# Fitting a minibinder to FlgN, mutant by mutant

A phenylalanine juts from a helix of the flagellar protein FlgN, close to an arginine in the adjoining loop. It marks one part of the largely helical site addressed here by a 63-residue minibinder.

Target: MGHHVTLENLIAAELEEVQRLLALLSQEQDALIDRQFDRVSQLIDAKSAALQQLELASTQRAQYCAAQALQSVDAIEAALGPAVQIWFDLLQNAKLAETMNRTNGQLIKTHEEVNQYLMSTLAAQRNPNVGYSADGKLSQLTSISRPFDRA

Starting binder: VDLSKMTPEEIYKYLSSQKDEVIKLILESDDLDEEEKEELIKYQEAFFLYIFLVKAKKKYNNQ

A model of the two together, with the target as the first chain:
Amino acid sequence: MGHHVTLENLIAAELEEVQRLLALLSQEQDALIDRQFDRVSQLIDAKSAALQQLELASTQRAQYCAAQALQSVDAIEAALGPAVQIWFDLLQNAKLAETMNRTNGQLIKTHEEVNQYLMSTLAAQRNPNVGYSADGKLSQLTSISRPFDRA
Amino acid sequence: VDLSKMTPEEIYKYLSSQKDEVIKLILESDDLDEEEKEELIKYQEAFFLYIFLVKAKKKYNNQ
């Protein structure tokens, strides 16, 4: 007897990947709050791999749903019946992961902005003649960090 | 500066030079004690390495 692919099994696999990602995002957030960028760097590959596995699981579920004509929330819930709670767990955990990823992105941006401000302040204290006198001079001081934003 | 047109080696050299300039400003500050300078320098080294890893990995994997 071969392995049967069911919607419940696909959702369970996807939920496992979301939970794995949430654990990594939580570690990343802790490191960002503690300003430990060596620890943030250590998470890059694991986080990328978890995102890749989640994308694969999500695509497999979406393809199964399309093949079974399960393309509305009501259809998915009806197909799961008494197992519908795992679908709600997936949706809840996916929303948490999205929110935490956005929060971590804002923390990284905040670190970049604070670092830019520190550099401008230190440069101004060392070189009073470079202060806020013309848009070009201020732009030169702030351009040190622009490369981080463009690539 | 457009990092998307740079090799990872060029990105590293550019980011390292930016880090070195920041560290010079930290060391020259009269408003920071030695413990504060040491902590800020460690932070700058880790922060710029993180940015390099993100930018170099993005170039190899996506662009």

All structures and outcomes here are computed predictions of binding, not measurements.

Initially, the binder's second helix laid Y43, A46, F47 and Y50 against that phenylalanine, the target's F37. Its first helix set V22 and L25 against the target's M119, L122 and R126. Mutations always refer to the binder, and each mutant was compared with the template, the best design up to that point.

## 1. Q18M, F48N

Q18M with F48N was predicted to be very harmful, and the mutant could not be placed reliably. Q18 had no stable target contact and F48 only grazed the target's N115, so the old contacts do not explain the loss.

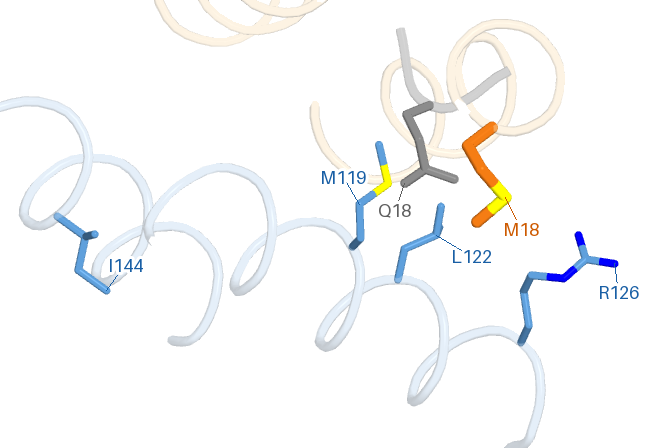
Q18M near the target's M119, L122 and R126, with the old side chain gray, the new one orange and target residues blue. Here and below, any dashes link polar atoms that lie close in one sampled model; the description keeps to bonds found in a majority of the models.

## 2. I26S, A46V

Combining I26S and A46V was predicted to be severely harmful, leaving the binding mode uncertain. I26 had skimmed the target's L122, while A46 rested on its F37. Valine may crowd that spot, or serine may weaken the binder's core.

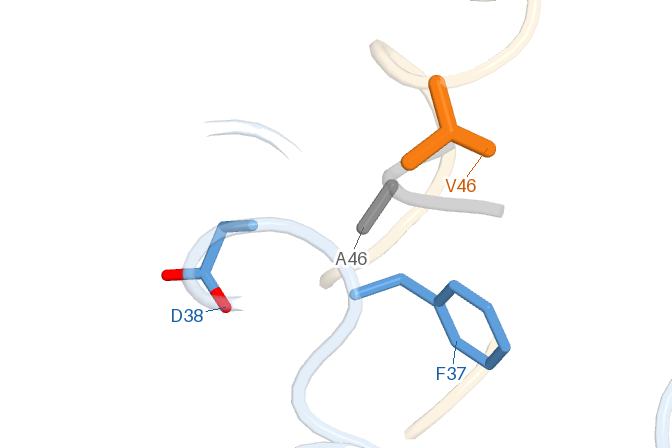
A46V overlaid on the template's pose, beside the target's F37 and D38.

## 3. Y14M, Q18G, E28S, F48I

Y14M, Q18G, E28S and F48I were together predicted to be harmful. The binder shifted, and M14 and L3 reached the target's Q116 while L15 met its M119. However, L25 left the target's L122, and positions 28 and 48 lost their faint contacts. The new packing apparently did not make up for the old.

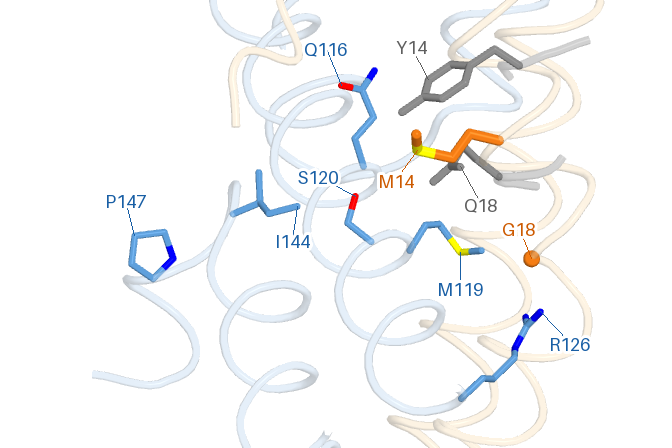
Y14M and Q18G, with target residues including Q116, M119 and S120.

## 4. L3I, L25E, Y43E, A46E

The prediction for L3I, L25E, Y43E and A46E was very harmful. E25 and E43 formed salt bridges with the target's R126 and R35, respectively. Yet the hydrogen bond from position 43 to the target's H111 vanished, Y50 left its F37, and E46 sat near its like-charged D38. Repulsion and lost aromatic packing probably outweighed the new charge pairs.

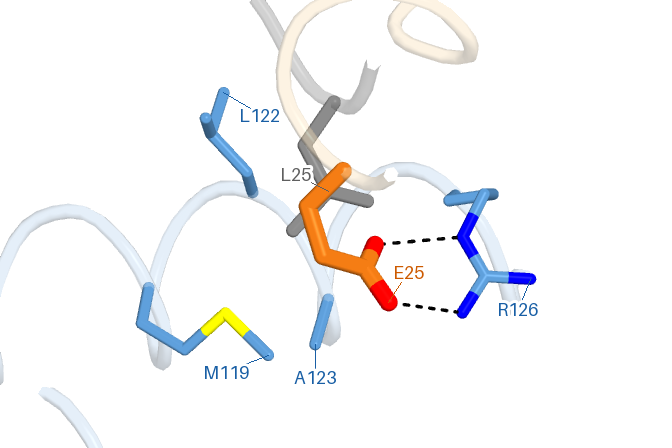
L25E among the target's M119, L122, A123 and R126.

## 5. V1M, Q44Y, A46E, K57S

The mutant bearing V1M, Q44Y, A46E and K57S carried changes predicted to be strongly harmful, and no dependable pose emerged. Q44 had hydrogen-bonded to the target's N115, and K57 had paired with its D45. Serine is likely too short for that reach, and position 46 again brought an acid toward the target's D38.

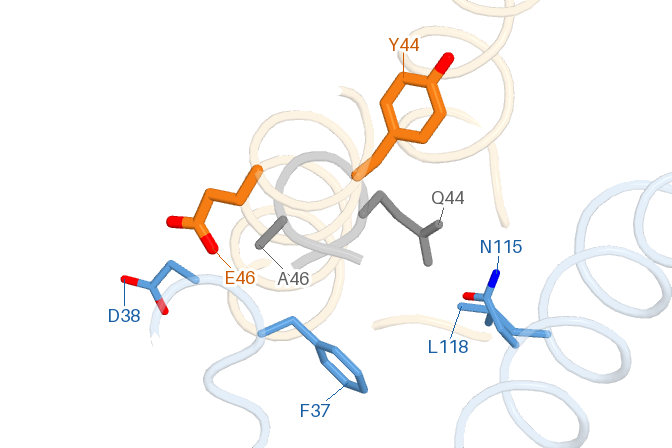
A46E and Q44Y overlaid on the template's pose, with the target's F37, D38, N115 and L118.

## 6. K24E, I51L

K24E plus I51L was predicted to be helpful. The pose shifted, and position 24, previously without a stable contact, formed a salt bridge with the target's R126. Position 51 brushed the target's E112 both before and after. Reversing a positive charge near an arginine is the likelier explanation, although neither mutation was tested alone. This mutant became the template.

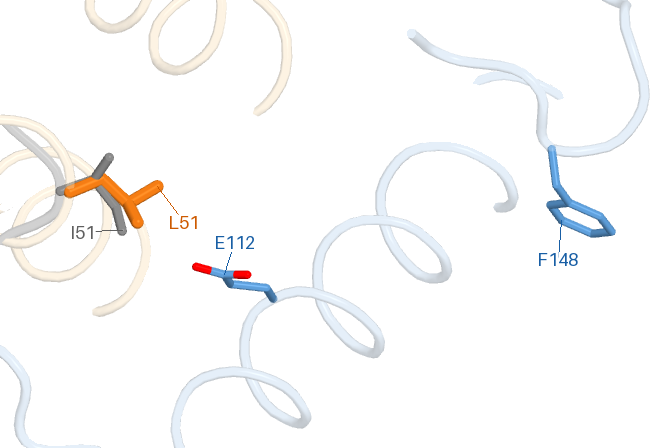
I51L near the target's E112 and F148.

## 7. Y43N, K55Y

Pairing Y43N with K55Y was predicted to be highly harmful. Tyrosine 43 had lain against the target's R35 and F37 and hydrogen-bonded to its H111. In the shifted pose, the shorter asparagine lost that bond and scarcely reached the other two, while Y55 merely grazed the target's E112. The tyrosine's broad ring seems hard to replace.

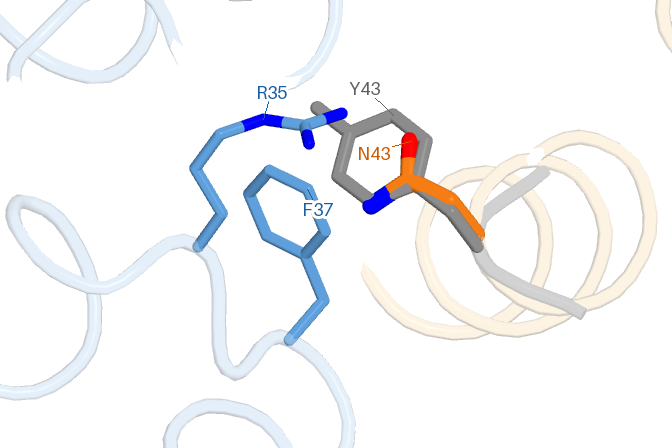
Y43N by the target's R35 and F37, with the old binder overlaid on the new pose.

## 8. E21D, E24P, F48M, K57W

E21D, E24P, F48M and K57W were predicted to be very harmful as a set, with no trustworthy placement. In the template, E21 and E24 both paired with the target's R126, and K57 with its D45. The mutations shortened or removed those charged groups, and proline may also have distorted the first helix.

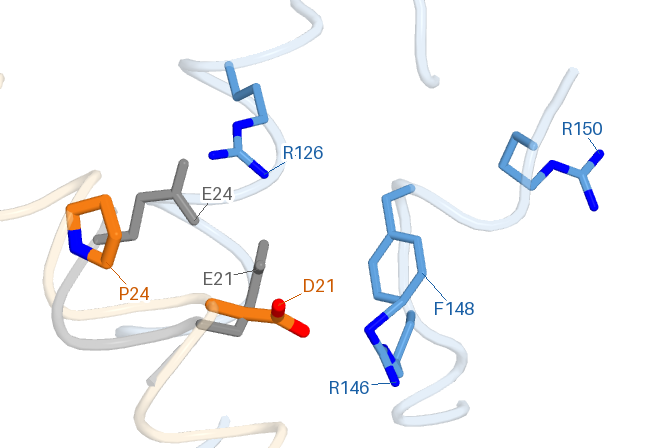
E21D and E24P, with the target's R126, R146, F148 and R150.

## 9. E28A, Y43Q, F47L, K57Q

A strongly harmful effect was predicted for E28A, Y43Q, F47L and K57Q. Phenylalanine 47 had spanned the target's F37, H111, E112 and N115, whereas leucine kept only F37 and N115. As the binder moved, Q43 and Y50 largely withdrew from F37, and the salt bridges at positions 28 and 57 disappeared. New contacts from L51 and K55 to the target's E112 seemed poor compensation.

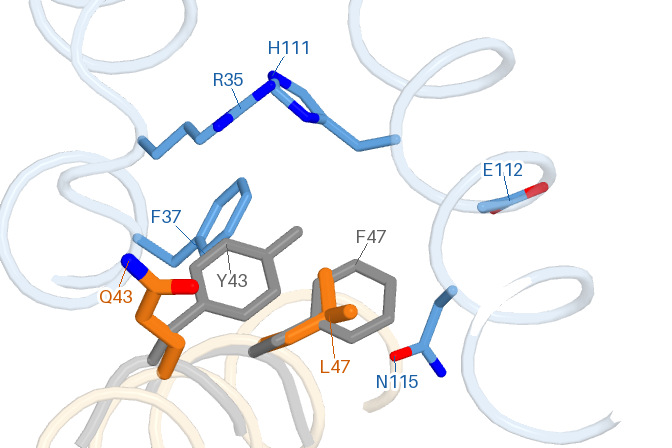
F47L and Y43Q against the target's R35, F37, H111, E112 and N115.

## 10. E28R, F48P, K57V, N61R

Introducing E28R, F48P, K57V and N61R was predicted to be severely harmful, and the pose was unresolved. Plausible causes abound: R28 put a positive charge where glutamate had paired with the target's R126, V57 could not pair with its D45, and P48 interrupted the second helix's backbone hydrogen bonding.

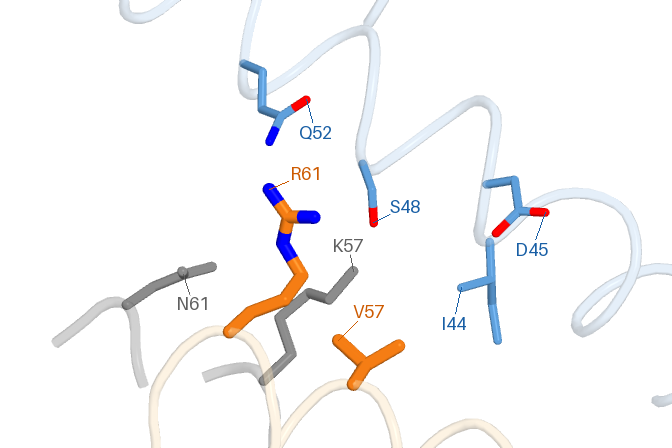
K57V and N61R near the target's I44, D45, S48 and Q52.

## 11. S4E, V22M, L32F, F48Y

Together, S4E, V22M, L32F and F48Y were predicted to be helpful. Valine 22 had packed against the target's M119 alone; in the shifted pose, the longer methionine also reached its N115 and L118. F32, in a binder loop, gained contact with the target's L122, and E21 settled against its M119. Y48 touched the target only lightly, and E4 had no stable contact. Fuller coverage of this hydrophobic stretch probably helped, though no mutation was isolated. All four entered the template.

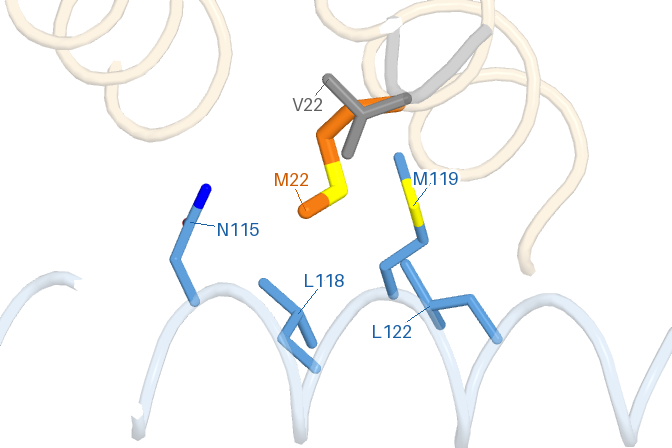
V22M with the target's N115, L118, M119 and L122.

## 12. E45K, V54L

E45K with V54L was predicted to be harmless, but brought no gain. Position 45 stayed clear of the target, while L54 skimmed its I108 as well as I44. Y48 gained a hydrogen bond to the target's N115 as Y43 lost its bond to H111, perhaps an even trade. The template was kept.

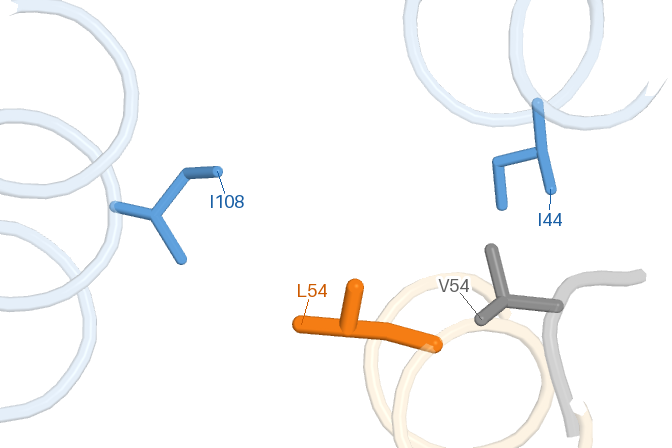
V54L beside the target's I44 and I108.

## 13. M22I, E28D, F47E, L53I

M22I, E28D, F47E and L53I made a combination predicted to be very harmful, without a credible pose. F47E is a natural suspect, since it replaced a widely packed ring with an acid beside the target's E112. The other mutations also altered residues in contact with the target, so the blame may be shared.

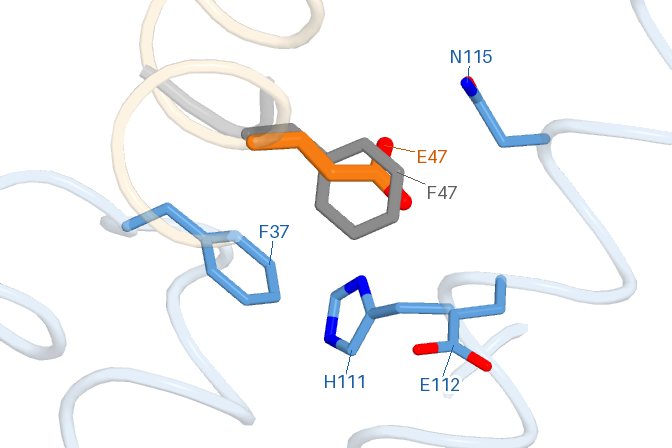
F47E overlaid on the template's pose, amid the target's F37, H111, E112 and N115.

## 14. E21G, D31E

For E21G and D31E, the predicted effect was harmless. Glycine gave up contact with the target's M119 and R126, and E31 only brushed the target's Q125, to which D31 had hydrogen-bonded. These contacts appear dispensable, perhaps because E24 and E28 still served R126. With no improvement, the template stayed.

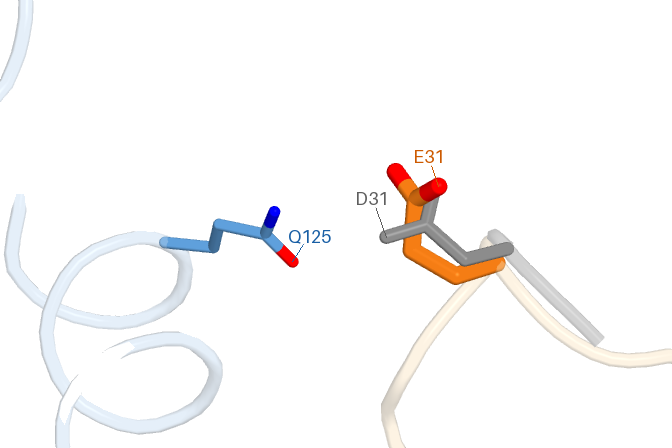
D31E next to the target's Q125.

## 15. L25E, D31H, Y43E, A46L

L25E, D31H, Y43E and A46L were predicted to be harmful overall. E25 paired with the target's R126, but E21 stopped doing so. E43 paired with the target's R35 but lost the bond to its H111, and L46 touched its D38 but no longer F37. H31 kept the bond to the target's Q125 and reached its L138. As in mutant 4, salt bridges seemed an inadequate substitute for leucine and tyrosine.

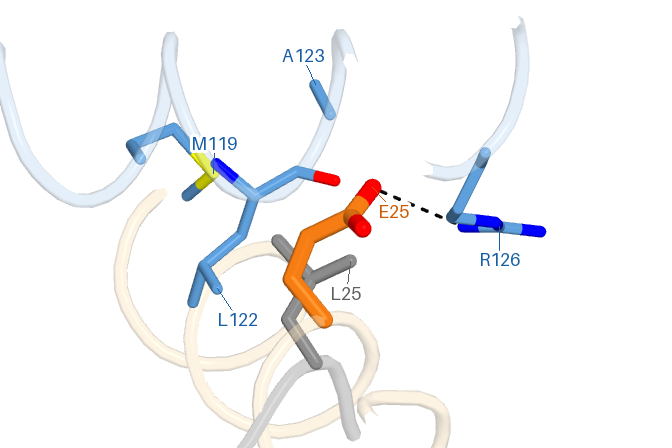
L25E facing the target's M119, L122, A123 and R126.

## 16. E21A, S29Q, F32L, F47T

The set E21A, S29Q, F32L and F47T was predicted to be highly harmful, and its placement was unreliable. Losing E21 had been tolerated in mutant 14. Suspicion therefore falls more on the loss of the rings, F32 from the target's L122 and especially F47 from the surface between its F37 and N115.

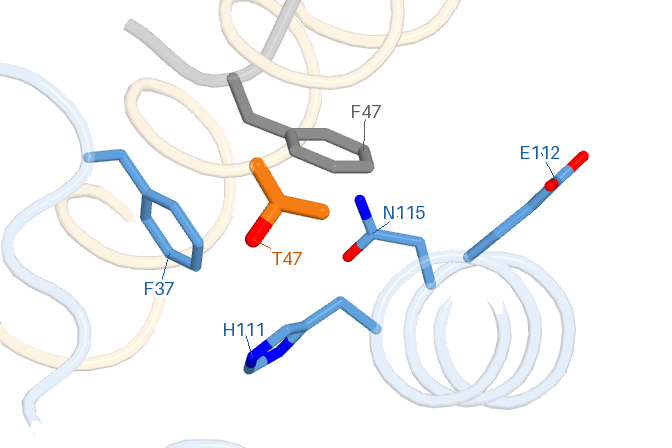
F47T with the target's F37, H111, E112 and N115.

## 17. Q18E, Y43K, Q44D, Y50D

Q18E, Y43K, Q44D and Y50D were jointly predicted to be very harmful, yielding no convincing pose. Y50 had covered the target's F37, V40, I44 and I108, a hydrophobic patch ill suited to aspartate. K43 may also have been repelled by the target's R35, and D44 may have fallen short of its N115.

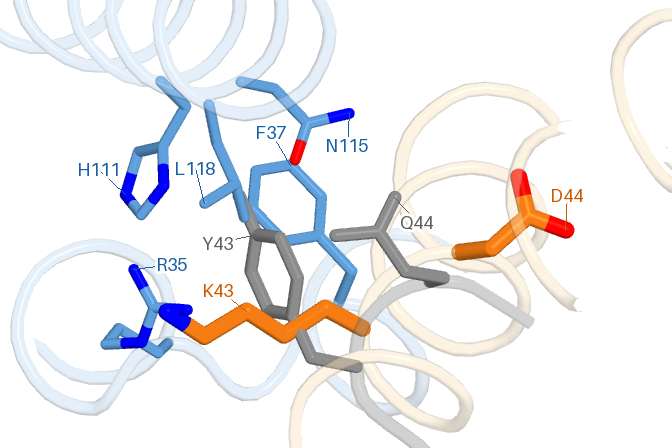
Y43K and Q44D overlaid on the template's pose, with the target's R35, F37, H111, N115 and L118.

## What FlgN wants from a binder

The best design was mutant 11, which combined K24E and I51L with S4E, V22M, L32F and F48Y. It was predicted to bind better than the starting design, with a confidently modelled interface.

Final binder: VDLEKMTPEEIYKYLSSQKDEMIELILESDDFDEEEKEELIKYQEAFYLYLFLVKAKKKYNNQ

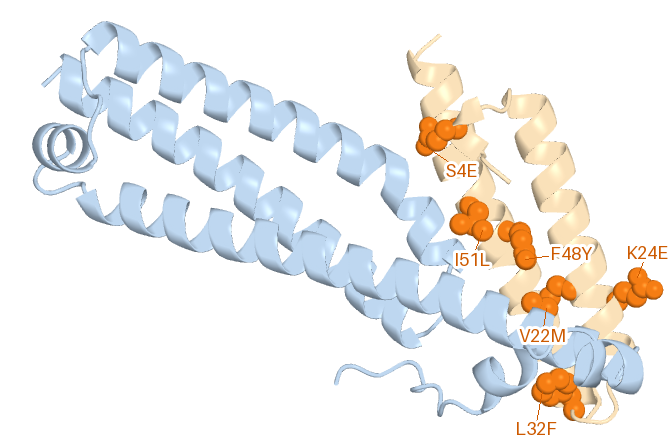
The final complex, with the target pale blue, the binder pale orange and side chains differing from the start as orange spheres.

The predictions favor aromatic residues at binder positions 43, 47 and 50 around the target's F37, with a small alanine at 46. They favor hydrophobic M22, L25 and F32 along the target's stretch from L118 to A123. Polar partners complete the fit: binder glutamates at 24 and 28 for R126, glutamine at 44 for N115, and lysine at 57 for D45. Position 48 did best with an aromatic ring despite little target contact, whereas 21, 31, 45 and 54 tolerated change.

Because mutations came in groups, these preferences are inferences. The predictions argue against trading packed rings or L25 for salt bridges, enlarging position 46, placing like charges near the target's D38, E112 or R126, and putting proline in either binder helix.